Researcher: The target is a pentatricopeptide repeat-containing protein from malvids.

Target sequence: MTSSRPLHYMAKHTCLLHQLLPLMLKDVPFDAKLAASTTTTTTHNPFTVESVSNVLKSIPRFFFSSPRSISCQNGFRHRTPLKQRNLNKESFNIRNNLLLLGPAAYRDPHKVTLGLKKAIEFYHWVESFFGFDHTELTCREMAIVFAKGNNRKGLWDFLKQMSTRPNSQLVTTSTVTCSIKVLGEQGLANEALATFYRMKQFYCKPDVYAYNVVINALCY

Starting minibinder: MKLTRKEKKKKLQKLGSRLAKLYEEKGSSSPSNSEIKKLVKLIKKLSPDFSKQFSKFIKRIEKIYK

The predicted pose of the binder on its target:
């Protein structure tokens, strides 16, 4: 961790993200070697609920974003995917339903896959090598990463795994409902419904808010 | 005579709240058929296109949470 002494004193969470993000982008394994290197550069365990949550929250911003030139779409002005952006206006008119694709259609699929991989790798790494005890909040942020990355299988497998952990209460109705809301906001009504139906499998019971969230997804 | 999209969403949210209360009142069991039929009628009146999807939703929920 070169040149990190000022970053160490600024905000742990910002410093941690600046150290880990380049490694994630290069697909550096989150293993015992990296854990040992991280321990050597700090005198205390840098992983708190806040710092872990901030890393997970950052994944969609850095891995699931569209290129900046198309991130400001307002209506029909960006009707083609990024690599087809130089198409003439006739192609834009033919692609009237590009508005249904939204910003998600402009994501780099390789970056999305990498972001999902590194997020769950990081999630388990902090627990395995630093003894970090995940909470509902950190579990929620990991579930949101799966939902924003449109990985329903990863989302359901993760929620099932976390819900079966004894004495931890990592998955609540609120946890699952946040995931359903994110899926609905992505235009993924079928996935939002399927996640709602699985709420019992995660040992959760729908409340008024959960019903409202899924009904909103169906009204779309 | 159609409601706006915002008005329709607001009414559907109220029906969602009523649905949640019915299941809370019943605990582990499903609500009575008469109360569910009232909700289905209101949704059919409010949005016929949504009514079929909502009926499937209710039927599935009753099976899961019996």
């Amino acid at each position: 961790m070169t040149s990190s002494r000022p970053l160490h004193y600024m905000a742990k969470h910002t410093c941690l993200l600046h150290q880990l993000l380049p490694l994630m982008l290069k697909d550096v394994p989150f293993d015992a070697k990296l854990a040992a290197s991280t321990t050597t550069t700090t005198t205390h365990n840098p992983f708190t609920v806040e710092s872990v949550s901030n890393v997970l929250k950052s994944i969609p911003r850095f891995f699931f974003s569209s290129p900046r030139s198309i991130s400001c779409q307002n209506g029909f002005r960006h009707r083609t995917p990024l690599k087809q952006r130089n198409l003439n206006k006739e192609s834009f008119n033919i692609r009237n339903n590009l508005l249904l694709l939204g910003p998600a259609a402009y994501r780099d699929p390789h970056k999305v896959t990498l972001g999902l991989k590194k997020a769950i790798e990081f999630y388990h790494w902090v627990e395995s090598f630093f003894g970090f005890d995940h909470t509902e909040l950190t579990c929620r942020e990991m579930a949101i990463v799966f939902a924003k990355g449109n990985n329903r299988k990863g989302l359901w497998d993760f929620l099932k795994q976390m819900s079966t952990r004894p004495n931890s209460q990592l998955v609540t109705t609120s946890t699952v409902t946040c995931s359903i809301k994110v899926l609905g906001e992505q235009g993924l009504a079928n996935e939002a419904l399927a996640t709602f139906y699985r709420m019992k499998q995660f040992y959760c019971k729908p409340d008024v808010y959960a019903y409202n969230v899924v009904i909103n997804a169906l009204c779309y | 005579m159609k409601l706006t999209r915002k008005e329709k969403k607001k009414k559907l949210q109220k029906l969602g709240s009523r649905l949640a209360k019915l299941y809370e009142e019943k605990g582990s069991s499903s609500p009575s058929n008469s109360e569910i039929k009232k909700l289905v009628k209101l949704i059919k009146k409010l949005s016929p296109d949504f009514s079929k999807q909502f009926s499937k939703f209710i039927k599935r929920i009753e099976k899961i949470y019996k």

Modeller: All the structures and binding outcomes here are computed, and it would take experiments to confirm them.

Researcher: Is the binder variant with Y23W, Q53K and I64E a gain, a loss or neutral for binding?

Modeller: A predicted loss. In the parent, Y23 rests against target Y211, Q53 against target L218, and I64 against target Y197 and K200. The variant has no reliable pose, so I can only infer that new charges beside leucine and tyrosine, or the larger ring, fit poorly.

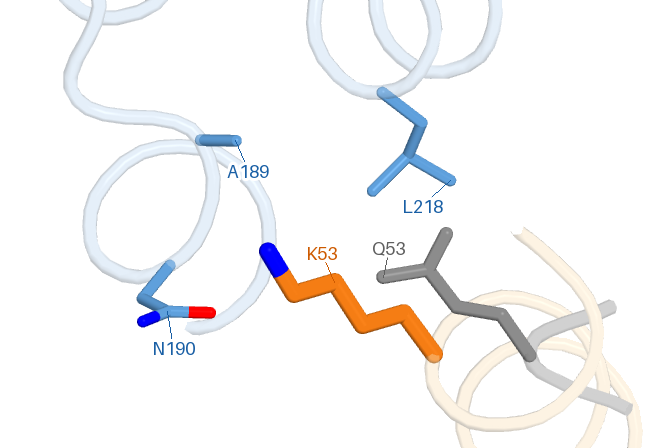
Q53K near target A189, N190 and L218, with the old side chain gray, the new one orange and target residues blue. Throughout, dashed lines are the polar contacts of just the one model drawn; a bond that most other predictions lack is treated as absent in the text.

Researcher: Would I regret ordering A20D with R60K?

Modeller: Probably; predicted binding gets worse. Binder A20 sits against target V208 and Y211, and R60 against target Y197. The new contacts are uncertain, but burying an aspartate where a methyl group fits could be costly.

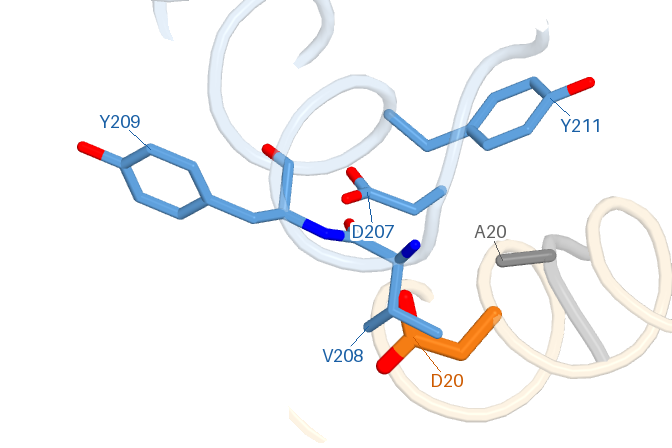
A20D laid onto the parent's pose, beside target D207, V208 and Y211.

Researcher: Do K9M, Q13R and E24Q improve complementarity with the target?

Modeller: No, modelled binding worsens. Binder K9 and E24 only graze the target, while Q13 hydrogen-bonds to target N216. Arginine may disturb that bond, though the variant cannot be placed well enough to tell.

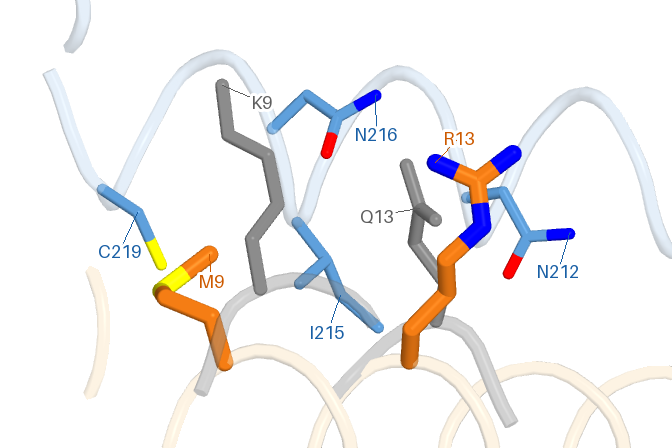
Q13R and K9M near target N212, I215, N216 and C219.

Researcher: How would you label L19V with F50L: gain, loss or neutral?

Modeller: Loss, by prediction. Binder L19 touches target Y211, and F50, in a loop, touches target L218. Both edits shrink hydrophobic side chains and might loosen the fit, but no dependable pose shows this.

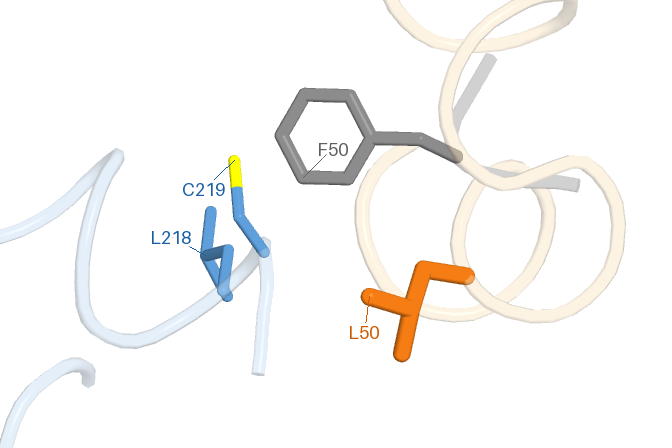
F50L laid onto the parent's pose, beside target L218 and C219.

Researcher: Are L12V, E24P and Y65F an order I'd regret?

Modeller: Probably; binding is expected to weaken, and the pose is unresolved. Binder L12 meets target C219, and Y65 meets target K200 and P206. E24 makes little contact, but it lies in the binder's first helix, which proline could distort.

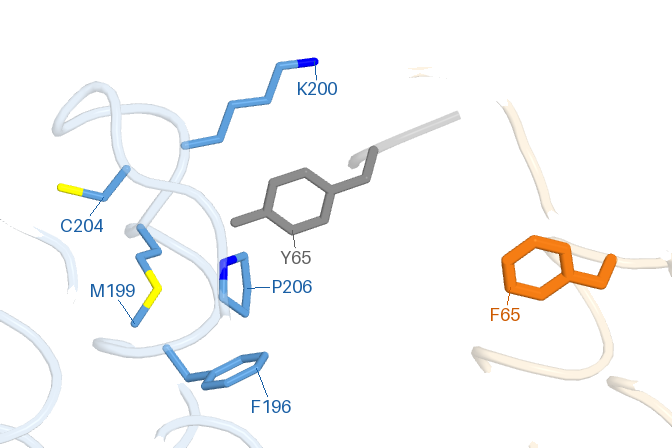
Y65F laid onto the parent's pose, near target F196, K200 and P206.

Researcher: Does the interface fit better with F50Y, F57L and Y65F?

Modeller: No, computed binding worsens. F57, on the binder's third helix, nestles among target L193, F196, Y197, Y211 and V214. Leucine offers that patch less surface, but with a hydroxyl added at 50, another removed at 65 and no trustworthy pose, I cannot single it out.

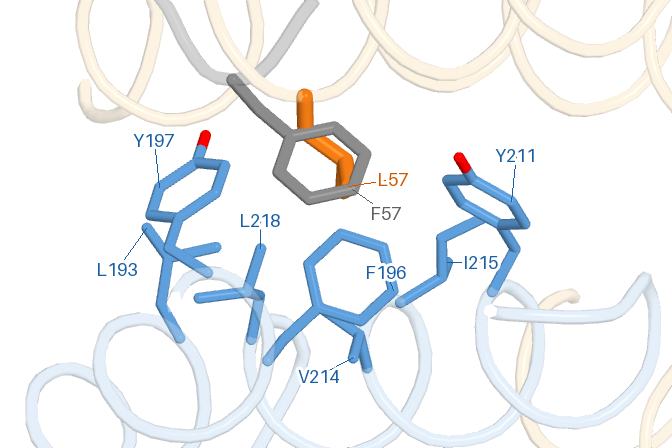
F57L among target L193, F196, Y197, Y211 and V214.

Researcher: Gain, loss or neutral for L12F with G16Y?

Modeller: A predicted loss. Binder L12 lies against target C219, while G16 skims target Y211, N212 and I215. Adding rigid rings at both positions may crowd this helix face, although where they would settle is unclear.

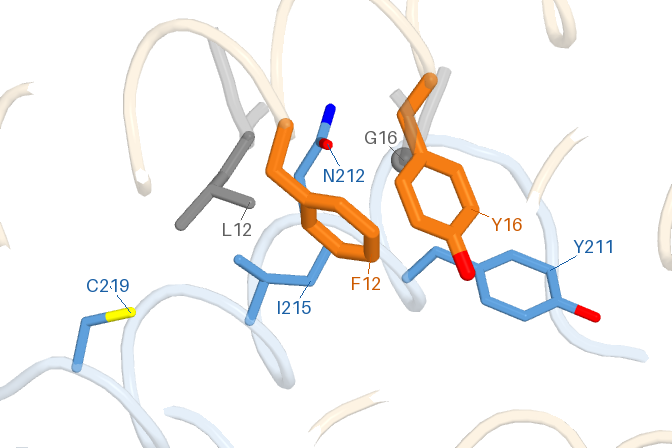
G16Y and L12F near target Y211, N212, I215 and C219.

Researcher: Would I be sorry to order Q53N with F57Q?

Modeller: Probably; modelled binding falls, with no clear placement. Asparagine shortens the side chain reaching target L218, and glutamine brings a polar amide to the patch around target L193 and F196. That surface probably cannot replace the amide's hydrogen bonds to water.

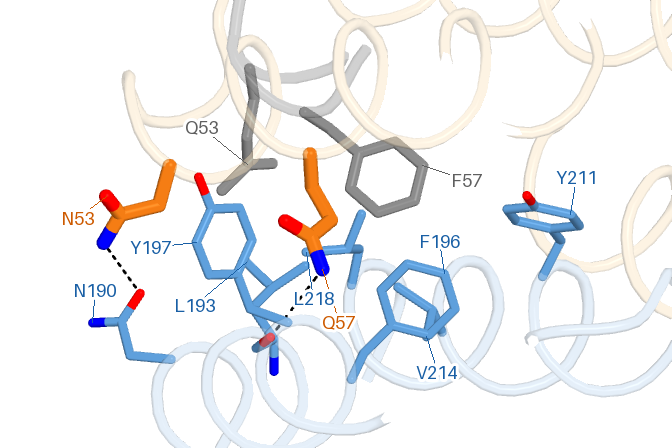
F57Q and Q53N near target L193, F196, V214 and L218.

Researcher: Do K9R, Y23S and F50L make the surfaces more complementary?

Modeller: No, binding is predicted to worsen. Binder K9 only brushes target N216, but the other edits remove rings that touch target Y211 and L218. Lost packing is plausible, though the new contacts are unknown.

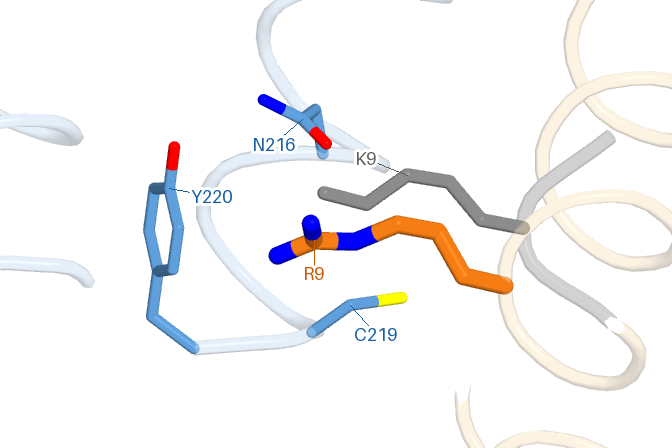
K9R near target N216, C219 and Y220.

Researcher: What label goes on Q53L, F57L and R60F?

Modeller: Gain, as predicted, and this becomes the parent. Q53 touched target L218; L53 also reaches target A189 and N190. L57 keeps target L193 and F196, gives up the ring's other contacts and picks up L218. F60 adds target F196 to the Y197 contact that arginine made. Elsewhere, binder Y23 moves from target Y211 to K205 and P206.

I infer that a continuous nonpolar face on the third helix suits this hydrophobic stretch. F57L also appeared in a losing combination, so its companions seem to matter.

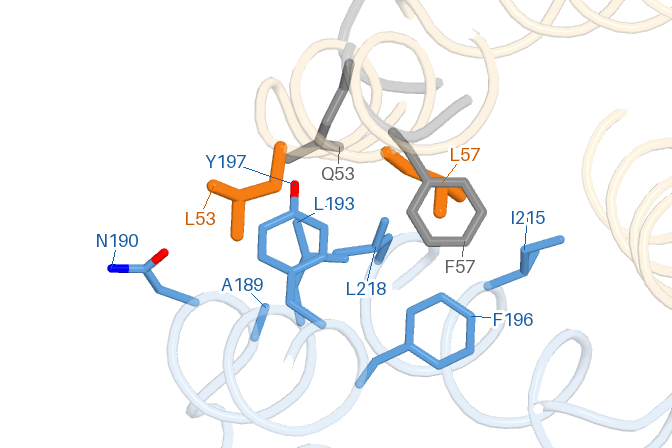
F57L and Q53L against target A189, N190, L193, F196 and L218.

Researcher: Is Y23F with F50N something I'd regret ordering?

Modeller: No, predicted binding improves, and both edits carry forward. The pose shifts: F23 lies against target Y211 and I215, where Y23 met K205 and P206. F50 was touching target C219, whereas N50 contacts target L218 and hydrogen-bonds to its backbone. Binder L19 also gains target I215. Shedding the hydroxyl may favor the more nonpolar site, and the amide may secure the loop, but their contributions cannot be separated.

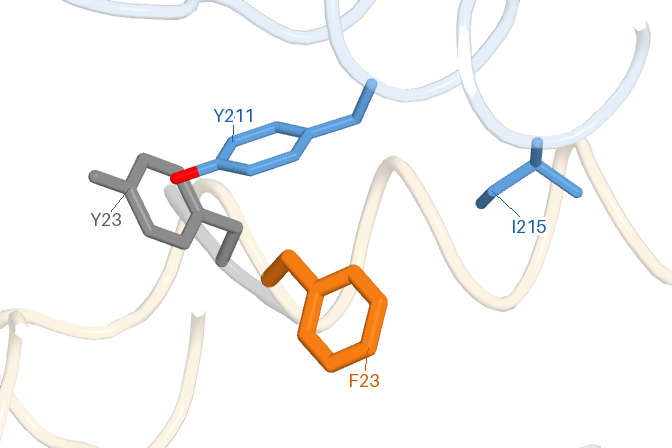
Y23F beside target Y211 and I215, with the old binder laid onto the new pose.

Researcher: Do Q13I, L19V and L57V improve complementarity?

Modeller: No, computed binding is far worse, and no pose is convincing. Isoleucine cannot make Q13's hydrogen bond, now to target Y220. Valine may also be too short to reach target I215 from position 19, or the patch around target F196 and V214 from 57.

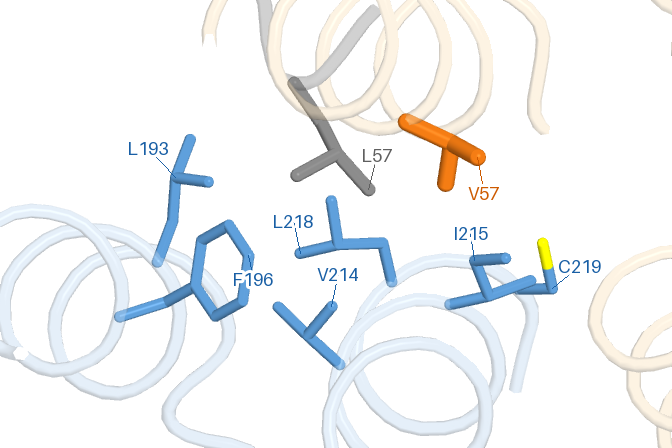
L57V laid onto the parent's pose, among target L193, F196, V214, I215 and L218.

Researcher: Is K9T with L53V a gain, a loss or neutral?

Modeller: A large predicted loss. Binder K9 leans on target Y220, and L53 on target A189, N190 and L218. The new geometry is uncertain, but both replacements are shorter and beta-branched, which could cost reach and helix stability.

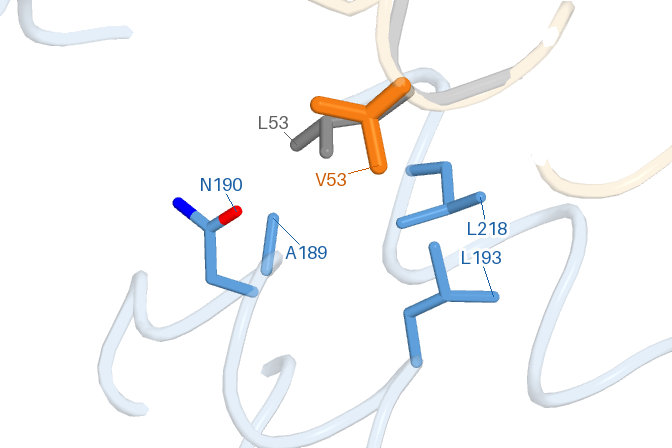
L53V laid onto the parent's pose, near target A189, N190, L193 and L218.

Researcher: Would I regret L19F with F23Y?

Modeller: Probably; expected binding drops sharply. Binder L19 and F23 share target I215, and F23 also meets target Y211. Extra bulk and a restored hydroxyl might disrupt that cluster, though there is no reliable pose to check.

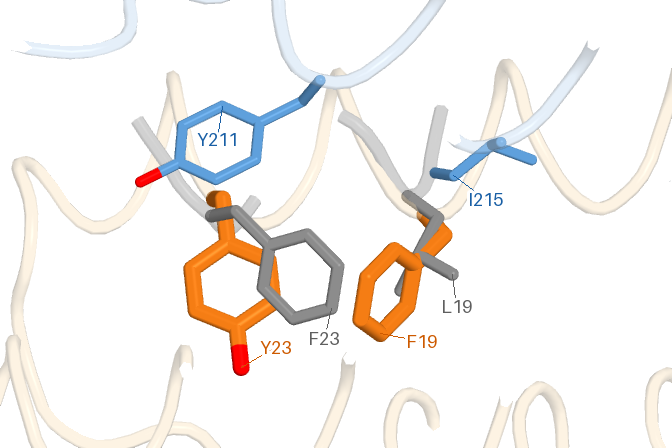
F23Y and L19F beside target Y211 and I215.

Researcher: Do G16K and I61V give a better match to the target?

Modeller: Yes, modelled binding improves, making this the parent. G16 scarcely reached the target; K16 runs along target I215, N216 and C219 and hydrogen-bonds to N216. V61 keeps target Y211 but loses isoleucine's contact with F196, and binder F54 gains target L218. Lysine's flexible stem and polar tip may suit this mixed surface better than the earlier tyrosine, though neither edit appears alone.

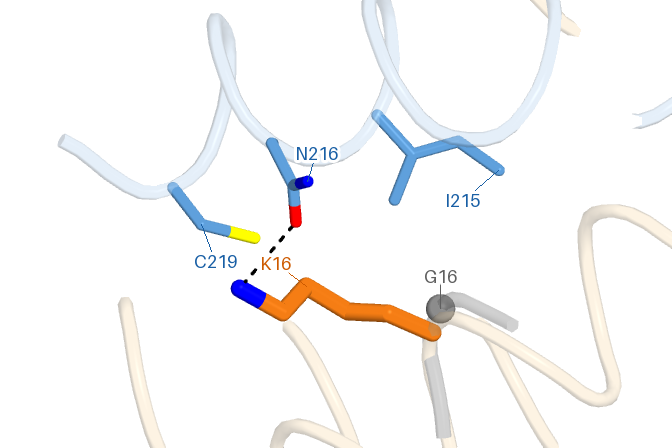
G16K beside target I215, N216 and C219.

Researcher: How do you label S47Y with K56V?

Modeller: A large loss in predicted binding. Y47 keeps serine's hydrogen bond to the backbone of target C219 and adds one to Y220. V56 contacts target I215 and L218, where lysine only skirted L193 and Y197. But the pose shifts: binder K16 loses its packing against target N216 and C219, and A20 leaves target Y211. The local additions may come at the first helix's expense.

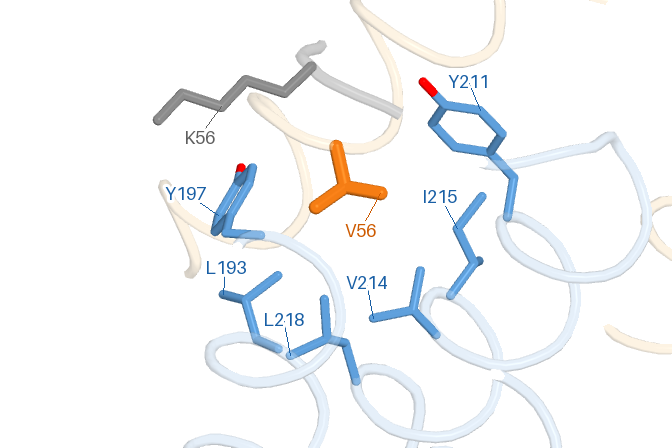
K56V near target L193, Y197, I215 and L218, with the old binder laid onto the new pose.

Researcher: Would ordering F23Y, E24D and K56R be cause for regret?

Modeller: Probably; computed binding is much worse. Y23 keeps target Y211 but loses I215. D24 preserves glutamate's hydrogen bond to the backbone of target V208, and R56 settles against target L193. Elsewhere, binder S47 loses its bond to target C219, L53 leaves target L193, and F54 leaves target L218. Both variants restoring Y23 fare badly, which casts suspicion on the hydroxyl without isolating it.

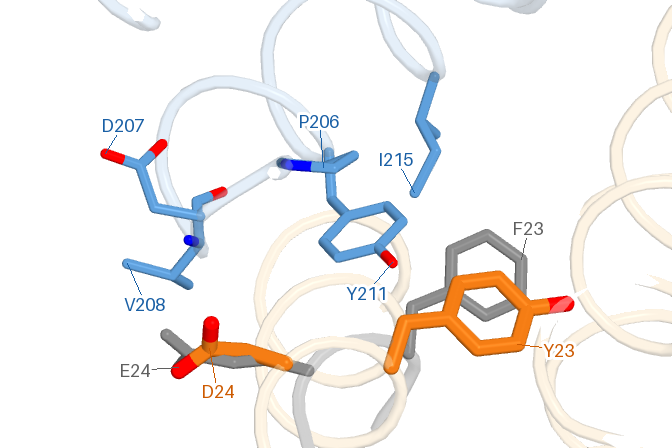
E24D and F23Y near target D207, V208, Y211 and I215.

Researcher: Do E24G, D49R and K52H improve complementarity?

Modeller: Yes, predicted binding improves, and the edits are kept. D49 hardly met target Y220, while R49 hydrogen-bonds to its backbone. G24 gives up glutamate's bond to target V208 and most of its packing, and neither K52 nor H52 makes lasting contact. Arginine can donate a hydrogen bond where aspartate cannot, which may help; the contacts explain no benefit from the other edits.

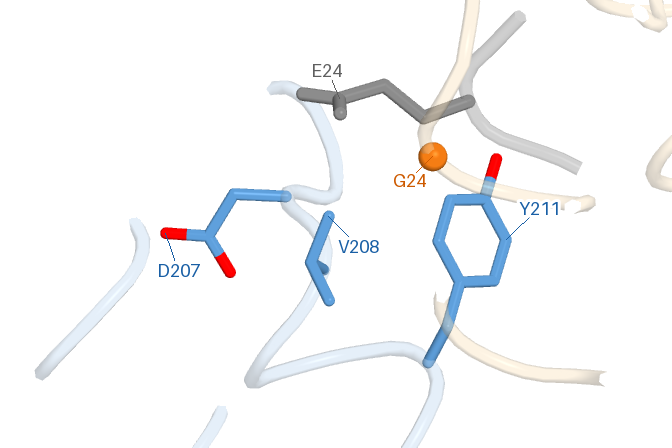
E24G near target D207, V208 and Y211.

Researcher: Which design is best overall?

Modeller: The one from that round, with a confidently modelled interface and far better predicted binding than the start. It carries G16K, Y23F, E24G, D49R, F50N, K52H, Q53L, F57L, R60F and I61V.

Its sequence: MKLTRKEKKKKLQKLKSRLAKLFGEKGSSSPSNSEIKKLVKLIKKLSPRNSHLFSKLIKFVEKIYK

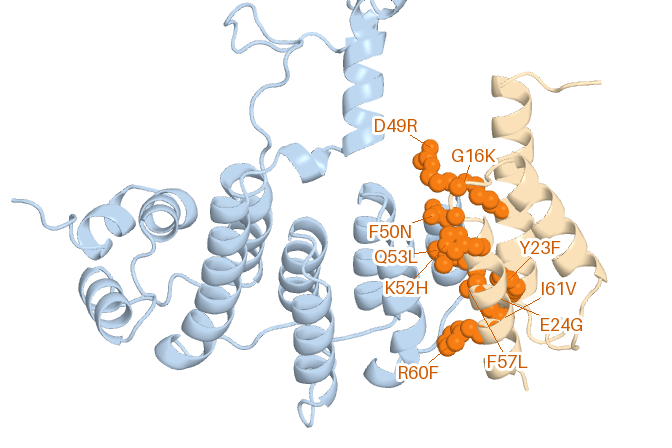
The whole final complex, with the target pale blue, the binder pale orange and side chains that differ from the start as orange spheres.

Researcher: What does this target want from a binder?

Modeller: The predictions favor a hydrophobic core supplied by two helices. On the binder's third helix, leucines at 53 and 57 and phenylalanines at 54 and 60 cover target L193, F196, Y197, V214 and L218, with V61 against target Y211. On the first helix, L19, a small A20 and F23 cover target Y211 and I215.

Around that core, they favor hydrogen-bond donors: a flexible lysine at binder position 16 for target N216, and loop residues S47, R49 and N50 for the target backbone from L218 to Y220. Y220 ends the sequence shown, so those contacts could differ in a longer protein.

They disfavor combinations that shorten the binder's leucines at 19, 53 or 57 to valine, put charge at 20 or 53, make 57 polar, restore tyrosine at 23, or add rings at 12, 16 or 19. Every round combines edits, so each of these preferences remains an inference.